Side-chain swaps in a nanobody against a mite glutathione transferase

A tryptophan sits in a loop near the C-terminus of the glutathione transferase from Blomia tropicalis, its broad indole ring the most distinctive feature of a site that mixes nonpolar and charged side chains. This enzyme is the target, and the binder is a nanobody (VHH). All structures and outcomes here are computed predictions, not measurements.

Target sequence: MAPLKIGYWDVRGFAEPIRMLLKHLNIEFEETRYGFGNDSEESLPNRDEWLAEKFTLGLEFPNLPYLFDGDFKMTESVAILKRLARANGMIATTEPALSYSEMIEAMIIDIRNRLINVVYAENSGTPEEFEQKLADLRERLETSLGQLEAFFQKHGSQWVAGDKLTYVDFLAYEYLDWYRVFVKSTPIFEKFAKVSDYMKRFEELPSLKEYIARDEHRSASCLSPFARIGHRWAKE

Starting nanobody: EVQLVESGGGLVQPGRSLTLSCAASGFTLWWAVSGWYRQAPGKQRELVAAIDGYSTKYADSVKGRFTISRDNAKNSIYLQMNSLRPEDTALYYCAAVRNSDGKQYWGQGTQVTVSS

Computed backbone of the complex, before any changes:
Amino acid sequence: MAPLKIGYWDVRGFAEPIRMLLKHLNIEFEETRYGFGNDSEESLPNRDEWLAEKFTLGLEFPNLPYLFDGDFKMTESVAILKRLARANGMIATTEPALSYSEMIEAMIIDIRNRLINVVYAENSGTPEEFEQKLADLRERLETSLGQLEAFFQKHGSQWVAGDKLTYVDFLAYEYLDWYRVFVKSTPIFEKFAKVSDYMKRFEELPSLKEYIARDEHRSASCLSPFARIGHRWAKE
Amino acid sequence: EVQLVESGGGLVQPGRSLTLSCAASGFTLWWAVSGWYRQAPGKQRELVAAIDGYSTKYADSVKGRFTISRDNAKNSIYLQMNSLRPEDTALYYCAAVRNSDGKQYWGQGTQVTVSS
């Protein structure tokens, strides 16, 4: 049986929840990691490696990340994650856990999209205006974390869907961690004990603890070099 | 329409300084990844300096002599070239990557000639 194949940029990005889910499940997979050309000091960042293959891989909606599962091919990171979760018992199957999972998934995607829209904006104004947008993101995050804190306190659950780890927890961990890594939001998390415990609980998963703690992961870029923040130059 | 327009090239004696300018229109250089390339006769085009929202990078051959900078109000980048050498003689190109499409855009080039 051929192993699963994931294609994505050489960053954490939208593929990281998928990678962590597969590692947690101890499922072997191959990766194609597309560079931005900035491994070479000889060029500005570009998308040439991906564009060379984008329309020749047999993808119906060509994009990154993609999944090859034998002859089956698909894109859309959350759809890929949910396919893998359904196949491996990592999805809630009863109410209200199912509805809570879908609600929190939507909330986490909104939190991610707010950040993406700020850091990839083509026109962000002056440097001072950009810093104000980051401050606004931190304020919105604080509100969302307060709501998540109250949710955990009310339901007494270890994970979003209750006492069972599901795909939503991989999305939640990764996208909230982006705020800690490059939006300077760690002090906001410290205000919320249940949320802080949740983030630490994920990091302490035996299947992922070493992966998350190692230098390669801690130093990895979250986003592409086209984002205003969240990327580090290779060798720098 | 995206345009990058270089200026400031010329003939200069070794050891002297020159400043190149690149003005962008049709998109904002603000926090864009941009920089300067050069192409000497018979050589491949090479990246000389790059700038993004956080950092700068330089080719080893120009470190300590060249400085890239950006003026967001003028939507422009600059290359300050000090202690010029005959080996710096080349056609200098401005380049930038537009965030929305990831495509690299080029200016027409400005000639720098360093000779006695």
């Amino acid at each position: 049986m051929a192993p699963l194949k994931i294609g994505y940029w050489d960053v954490r990005g939208f593929a990281e929840p998928i990678r962590m889910l597969l590692k947690h499940l101890n499922i072997e997979f191959e990766e194609t990691r597309y560079g931005f050309g900035n491994d070479s000091e000889e060029s500005l960042p570009n998308r040439d490696e991906w564009l060379a293959e984008k329309f020749t891989l047999g993808l119906e909606f060509p994009n990154l990340p993609y999944l090859f599962d034998g002859d089956f091919k698909m894109t859309e990171s959350v759809a890929i994650l949910k396919r893998l979760a359904r196949a491996n018992g990592m999805i809630a199957t009863t109410e209200p856990a199912l509805s809570y999972s879908e609600m929190i998934e939507a909330m986490i995607i909104d939190i991610r999209n707010r950040l993406i829209n700020v850091v990839y904006a083509e026109n962000s104004g002056t440097p001072e205006e950009f810093e104000q947008k980051l401050a606004d993101l931190r304020e919105r995050l604080e509100t969302s974390l307060g709501q998540l804190e109250a949710f955990f306190q009310k339901h007494g659950s270890q994970w979003v869907a209750g006492d069972k780890l599901t795909y939503v927890d991989f999305l939640a961990y990764e996208y909230l961690d982006w705020y800690r890594v490059f939006v300077k939001s760690t002090p906001i998390f410290e205000k919320f004990a249940k949320v802080s415990d949740y983030m630490k609980r994920f990091e302490e998963l035996p299947s992922l603890k070493e992966y998350i703690a190692r230098d390669e992961h801690r130093s990895a870029s979250c986003l592409s070099p086209f984002a205003r923040i969240g990327h580090r130059w290779a060798k720098e | 329409e995206v345009q990058l327009v270089e200026s400031g090239g010329g003939l200069v004696q070794p050891g002297r300084s020159l400043t190149l300018s690149c003005a962008a229109s049709g998109f904002t250089l603000w926090w864009a990844v941009s920089g300067w390339y050069r192409q000497a006769p018979g050589k491949q085009r090479e990246l000389v300096a790059a700038i993004d929202g956080y950092s700068t990078k330089y080719a080893d051959s120009v470190k300590g002599r060249f400085t890239i900078s950006r003026d967001n109000a003028k939507n422009s980048i600059y290359l300050q070239m000090n202690s010029l050498r005959p080996e710096d003689t080349a056609l200098y190109y401005c380049a930038a990557v537009r965030n929305s499409d990831g495509k690299q855009y080029w200016g027409q080039g400005t000639q720098v000639t360093v000779s006695s």

Numbering runs sequentially along each chain and follows no antibody scheme. Each variant makes its swaps in the current lead, the best nanobody so far. At first that is the starting design, which has no reliable placement on the target.

Against the target, the form with p.Gly35Tyr in CDR1 and p.Asp52Gly in CDR2 is predicted to perform worse than the current lead. One swap adds a bulky ring and the other removes a negative charge. Neither design is placed with confidence, so contacts cannot explain the decline.

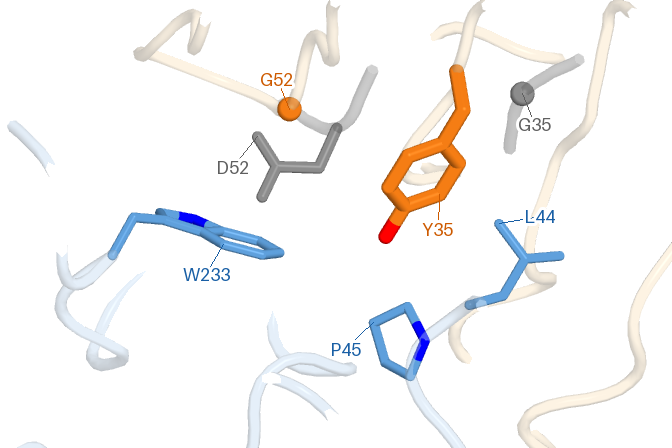
Swaps p.Gly35Tyr and p.Asp52Gly, with old side chains in gray, new ones in orange, and target Leu44, Pro45 and Trp233 in blue. Only one of the repeated predictions is pictured each time, with dashes for its possible hydrogen bonds; the text counts only contacts that most of the models share.

The CDR1 swap p.Trp30His seems to hurt predicted binding. Histidine is smaller and more polar than tryptophan, so lost nonpolar surface may be the cause, but the binding geometry is uncertain both before and after.

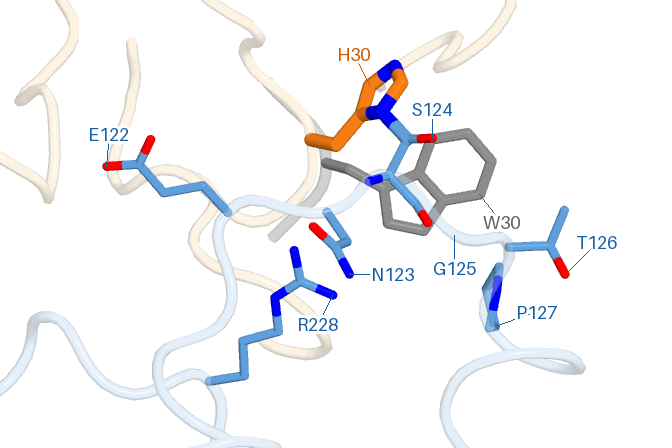
Swap p.Trp30His with target residues Glu122 through Pro127 and Arg228.

With p.Gly35Val in CDR1 and p.Ala95Val in CDR3, computed binding goes down relative to the current lead. Both add branched bulk, but again there is no dependable complex to interpret. The starting design stays.

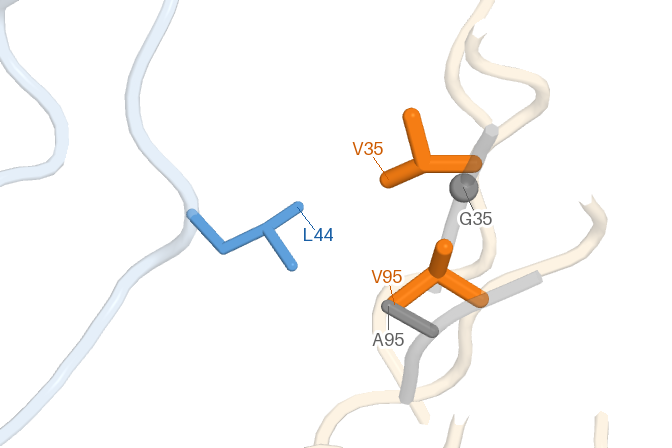
Swaps p.Gly35Val and p.Ala95Val with target Leu44.

Modelling says that p.Lys57Arg in CDR2 and p.Gly102Arg in CDR3 greatly strengthen the interface. A credible complex now emerges. Binder Arg57 hydrogen-bonds to the backbone of target Ser43 and lies against target Trp233, while binder Arg102 rests on target Arg47 and Phe226. Arginine's flat guanidinium group can both donate hydrogen bonds and lie along aromatic rings, which may explain the gain, although neither swap can be credited alone. This variant becomes the current lead.

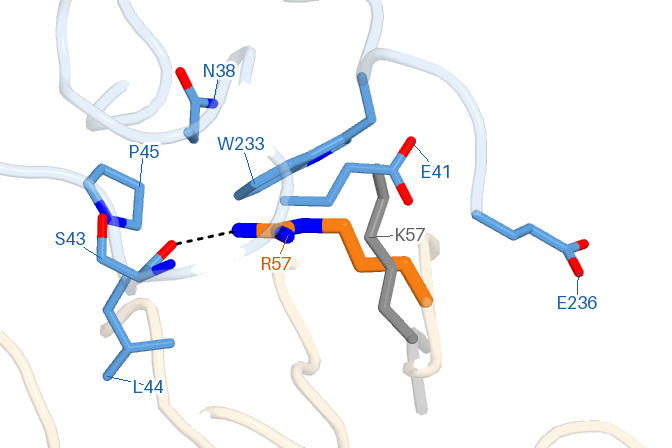
Swap p.Lys57Arg with target residues including Ser43, Leu44, Pro45 and Trp233.

Applied to the current lead, p.Val33Ile in CDR1 and p.Val97Met in CDR3 strongly disfavor predicted binding. Binder Ile33 keeps valine's contacts with target Pro45 and Trp233 and also reaches Pro225 and Phe226. Binder Met97 still meets target Phe226 but loses Leu44. The larger side chains may fit poorly where valines sit snugly, so touching more residues need not help. Both valines stay.

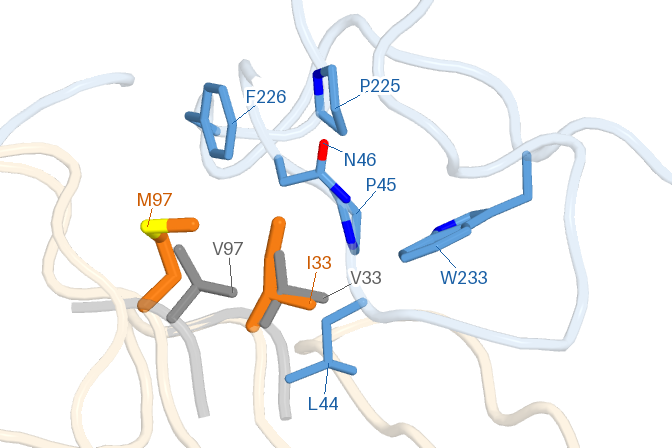
Swaps p.Val33Ile and p.Val97Met with target Leu44, Pro45, Pro225, Phe226 and Trp233.

The form carrying p.Val33Glu in CDR1 and p.Asn99Val in CDR3 is expected to perform far worse than the current lead. Beforehand, binder Val33 touches target Pro45 and Trp233, and binder Asn99 hydrogen-bonds to the backbone of target Tyr120. Afterward, the nanobody has no reliable placement. A charge among nonpolar rings is plausibly costly, as is a valine side chain that cannot make the hydrogen bond.

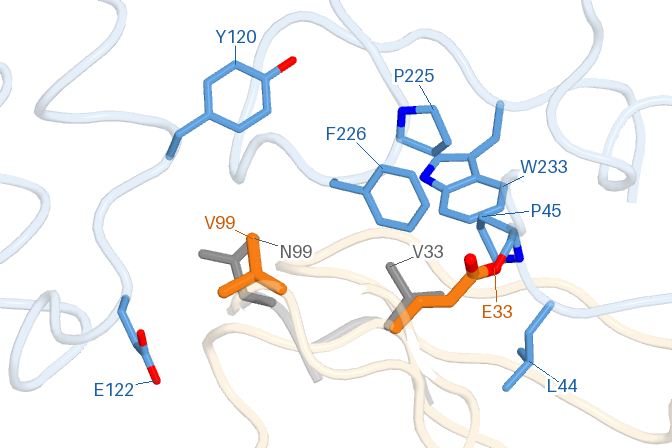
Swaps p.Val33Glu and p.Asn99Val laid onto the earlier design's pose, with target Pro45, Tyr120 and Trp233.

The adjacent CDR1 swaps p.Ser34Val and p.Gly35Ile seem to hurt modelled binding badly. The original small residues only graze target Leu44, and the variant cannot be positioned with confidence. Branched side chains may crowd this spot or disturb the nanobody's own packing, in keeping with the earlier declines when binder Gly35 is enlarged.

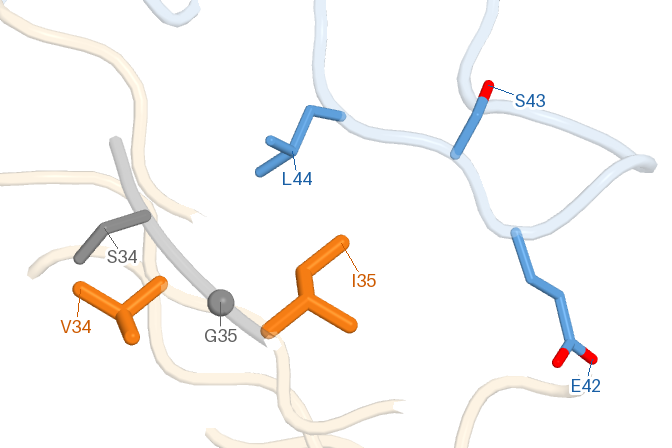
Swaps p.Ser34Val and p.Gly35Ile with target Glu42, Ser43 and Leu44.

With p.Arg57Phe in CDR2, predicted binding goes up relative to the current lead. Phenylalanine gives up the hydrogen bond to target Ser43 but stays against target Trp233. New contacts appear elsewhere: binder Trp30 with target Arg228, binder Trp31 with target Ala121, and binder Ala50 with target Trp233. An aromatic partner for the indole, with the accompanying adjustment of the interface, apparently outweighs the lost bond. This variant becomes the current lead, carrying Phe57 and Arg102.

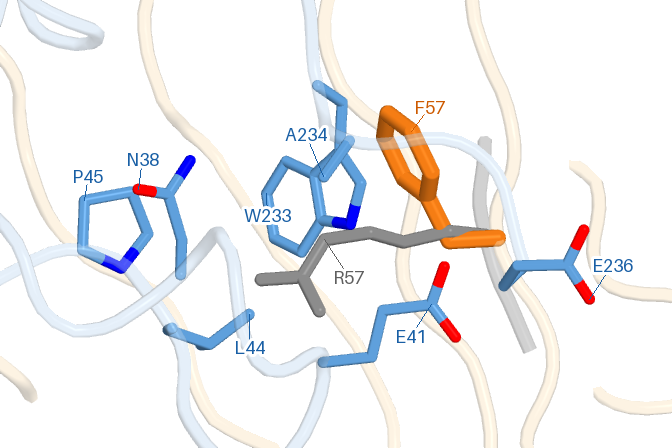
Swap p.Arg57Phe with target residues including Leu44, Pro45 and Trp233.

According to the model, p.Phe57Arg in CDR2 with p.Asn99Ile in CDR3 weakens the interface. The restored arginine touches target Trp233 and now bonds to the backbone of target Asn38. In the current lead, binder Asn99 leans on target Phe226 and hydrogen-bonds to its backbone, whereas Ile99 meets target Tyr120 instead. Binder Trp31 also loses target Ala121. Undoing the previous gain could suffice to explain the decline, so isoleucine's share is unclear.

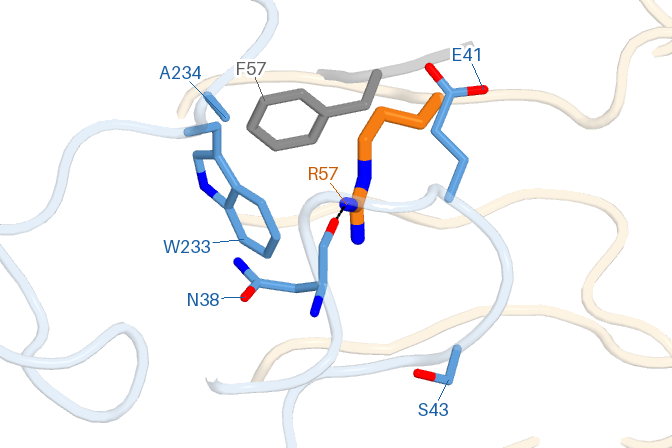
Swap p.Phe57Arg with target Asn38, Glu41, Ser43, Trp233 and Ala234.

Introduced into the current lead, the CDR3 swap p.Ser100Tyr disfavors computed binding. Serine and tyrosine both contact target Glu122, so the contacts leave the result unexplained. The large ring finds no new partner, and a small polar group may simply suit this acidic neighbor better.

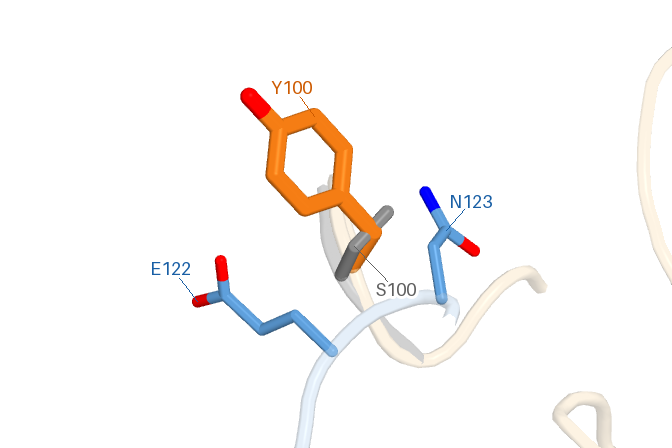
Swap p.Ser100Tyr with target Glu122 and Asn123.

Against the target, the form with p.Gly53Asp and p.Phe57Tyr, both in CDR2, is predicted to perform far worse than the current lead. Binder Asp53 forms a salt bridge with target Arg228, which glycine only brushes. Binder Tyr57 keeps target Trp233 and adds contact with Glu41, including a hydrogen bond to its backbone. Binder Trp30 gains target Gly125 and Thr126, and binder Val97 gains target Pro45. However, binder Trp31 loses target Ala121 and Phe130, and binder Tyr54 loses its hydrogen bond to target Glu131. The new polar bonds seem to come at the expense of more valuable contacts, though neither swap can be singled out.

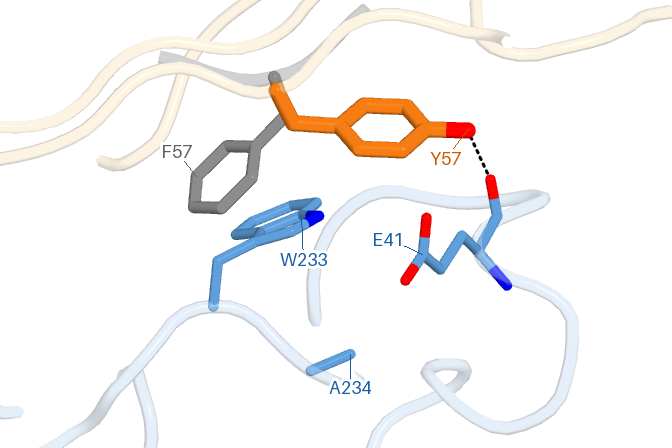
Swap p.Phe57Tyr with target Glu41, Trp233 and Ala234.

Together, p.Trp30Tyr and p.Trp31Gln in CDR1 seem to hurt predicted binding severely. In the current lead, both binder tryptophans lie against target Phe130 and Arg228, and Trp31 also spreads along the target loop from Ala121 to Gly125. The replacements still touch Arg228, and glutamine trades the hydrogen bond to target Gly125 for bonds to the backbone of Glu122 and Ser124. Neither reaches Phe130, and the hydrogen bonds from binder Tyr54 and Asn99 disappear. The broad indoles probably seat this region in a way that smaller side chains cannot.

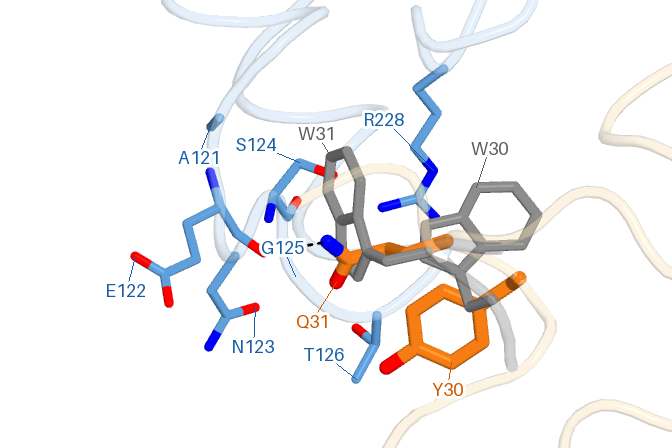
Swaps p.Trp30Tyr and p.Trp31Gln with target residues Ala121 through Thr126 and Arg228.

With p.Trp30Met in CDR1 and p.Val97Leu in CDR3, modelled binding falls far below that of the current lead. Binder Trp30 originally meets target Pro127, Phe130 and Arg228, and binder Val97 meets target Leu44 and Phe226. The variant has no trustworthy binding geometry. Both replacements are nonpolar, which suggests that shape matters as well as hydrophobicity at one or both positions.

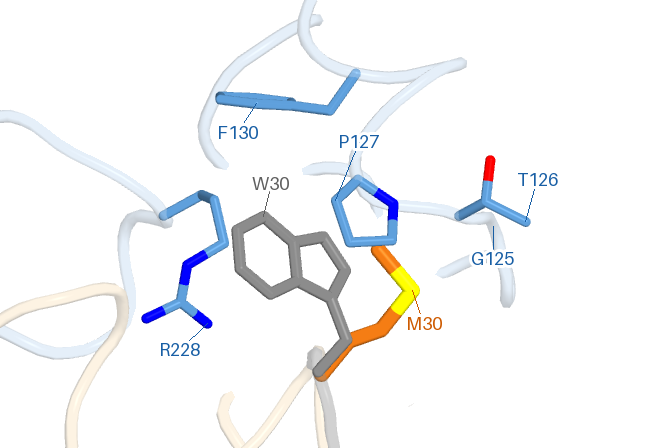
Swap p.Trp30Met laid onto the earlier design's pose, with target Pro127, Phe130 and Arg228.

The model says that p.Val97Trp, alone in CDR3, greatly weakens the interface. Valine nestles against target Leu44 and Phe226, whereas the tryptophan variant cannot be placed reliably. The likely reason is lack of room, which also fits the losses in the variants with methionine or leucine here.

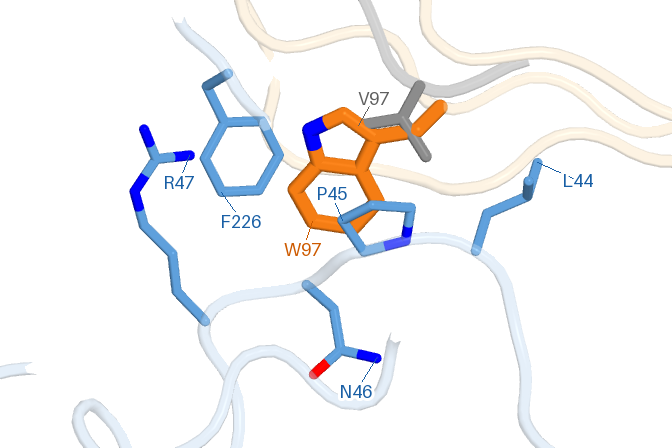
Swap p.Val97Trp with target residues Leu44 through Arg47 and Phe226.

Applied to the current lead, p.Asn99Phe and p.Arg102Leu in CDR3 are about neutral for predicted binding. Binder Phe99 loses the hydrogen bond to target Phe226 but lies along Phe226, Ala227 and Arg228. Binder Leu102 keeps the contacts with target Arg47 and Phe226 without holding a positive charge near Arg47. Binder Trp31 gains a hydrogen bond to the backbone of target Glu122. Gains and losses may cancel, and the swaps are not carried forward.

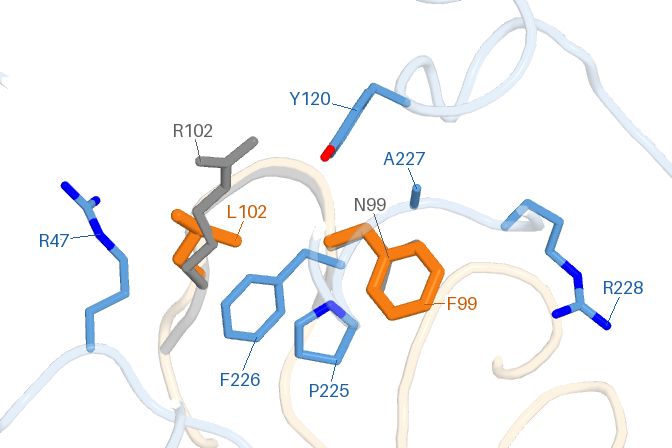
Swaps p.Asn99Phe and p.Arg102Leu with target Arg47, Phe226, Ala227 and Arg228.

The best design overall differs from the start by p.Lys57Phe and p.Gly102Arg. It is predicted to bind far better than the starting nanobody, with moderate confidence in the modelled interface.

Final nanobody: EVQLVESGGGLVQPGRSLTLSCAASGFTLWWAVSGWYRQAPGKQRELVAAIDGYSTFYADSVKGRFTISRDNAKNSIYLQMNSLRPEDTALYYCAAVRNSDRKQYWGQGTQVTVSS

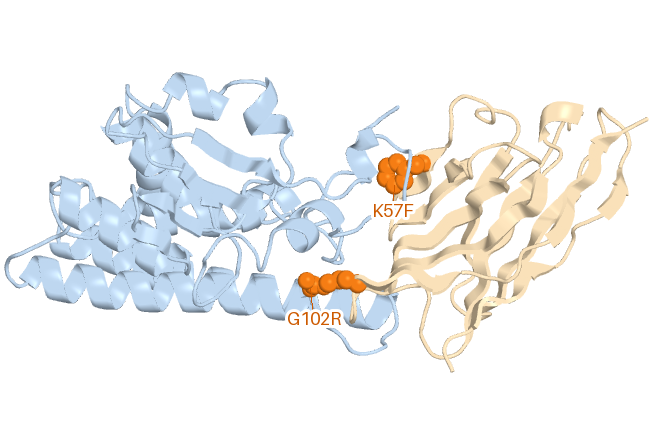
The whole final complex, with the target in pale blue, the binder in pale orange, and side chains that differ from the start as orange spheres.

The predictions favor a binder that surrounds target Trp233 with nonpolar surface, supplied by binder Val33, Ala50 and Phe57, with phenylalanine preferred over arginine at position 57. They favor tryptophans at binder positions 30 and 31, against target Phe130 and Arg228, and a compact valine at 97, against target Leu44 and Phe226. At binder position 102, a side chain that reaches target Arg47 and Phe226 appears useful and may not need a charge, though no variant tests this alone. Polar support comes from the salt bridge between binder Asp52 and target Arg228, and from the hydrogen bonds of binder Tyr54 to target Glu131 and binder Asn99 to the backbone of target Phe226.

The predictions disfavor large rings at binder positions 97 and 100, and histidine at 30. On the weaker evidence of paired swaps, they also disfavor added bulk at 33 to 35, a charge at 33, and new polar bonds that come with the loss of existing aromatic contacts.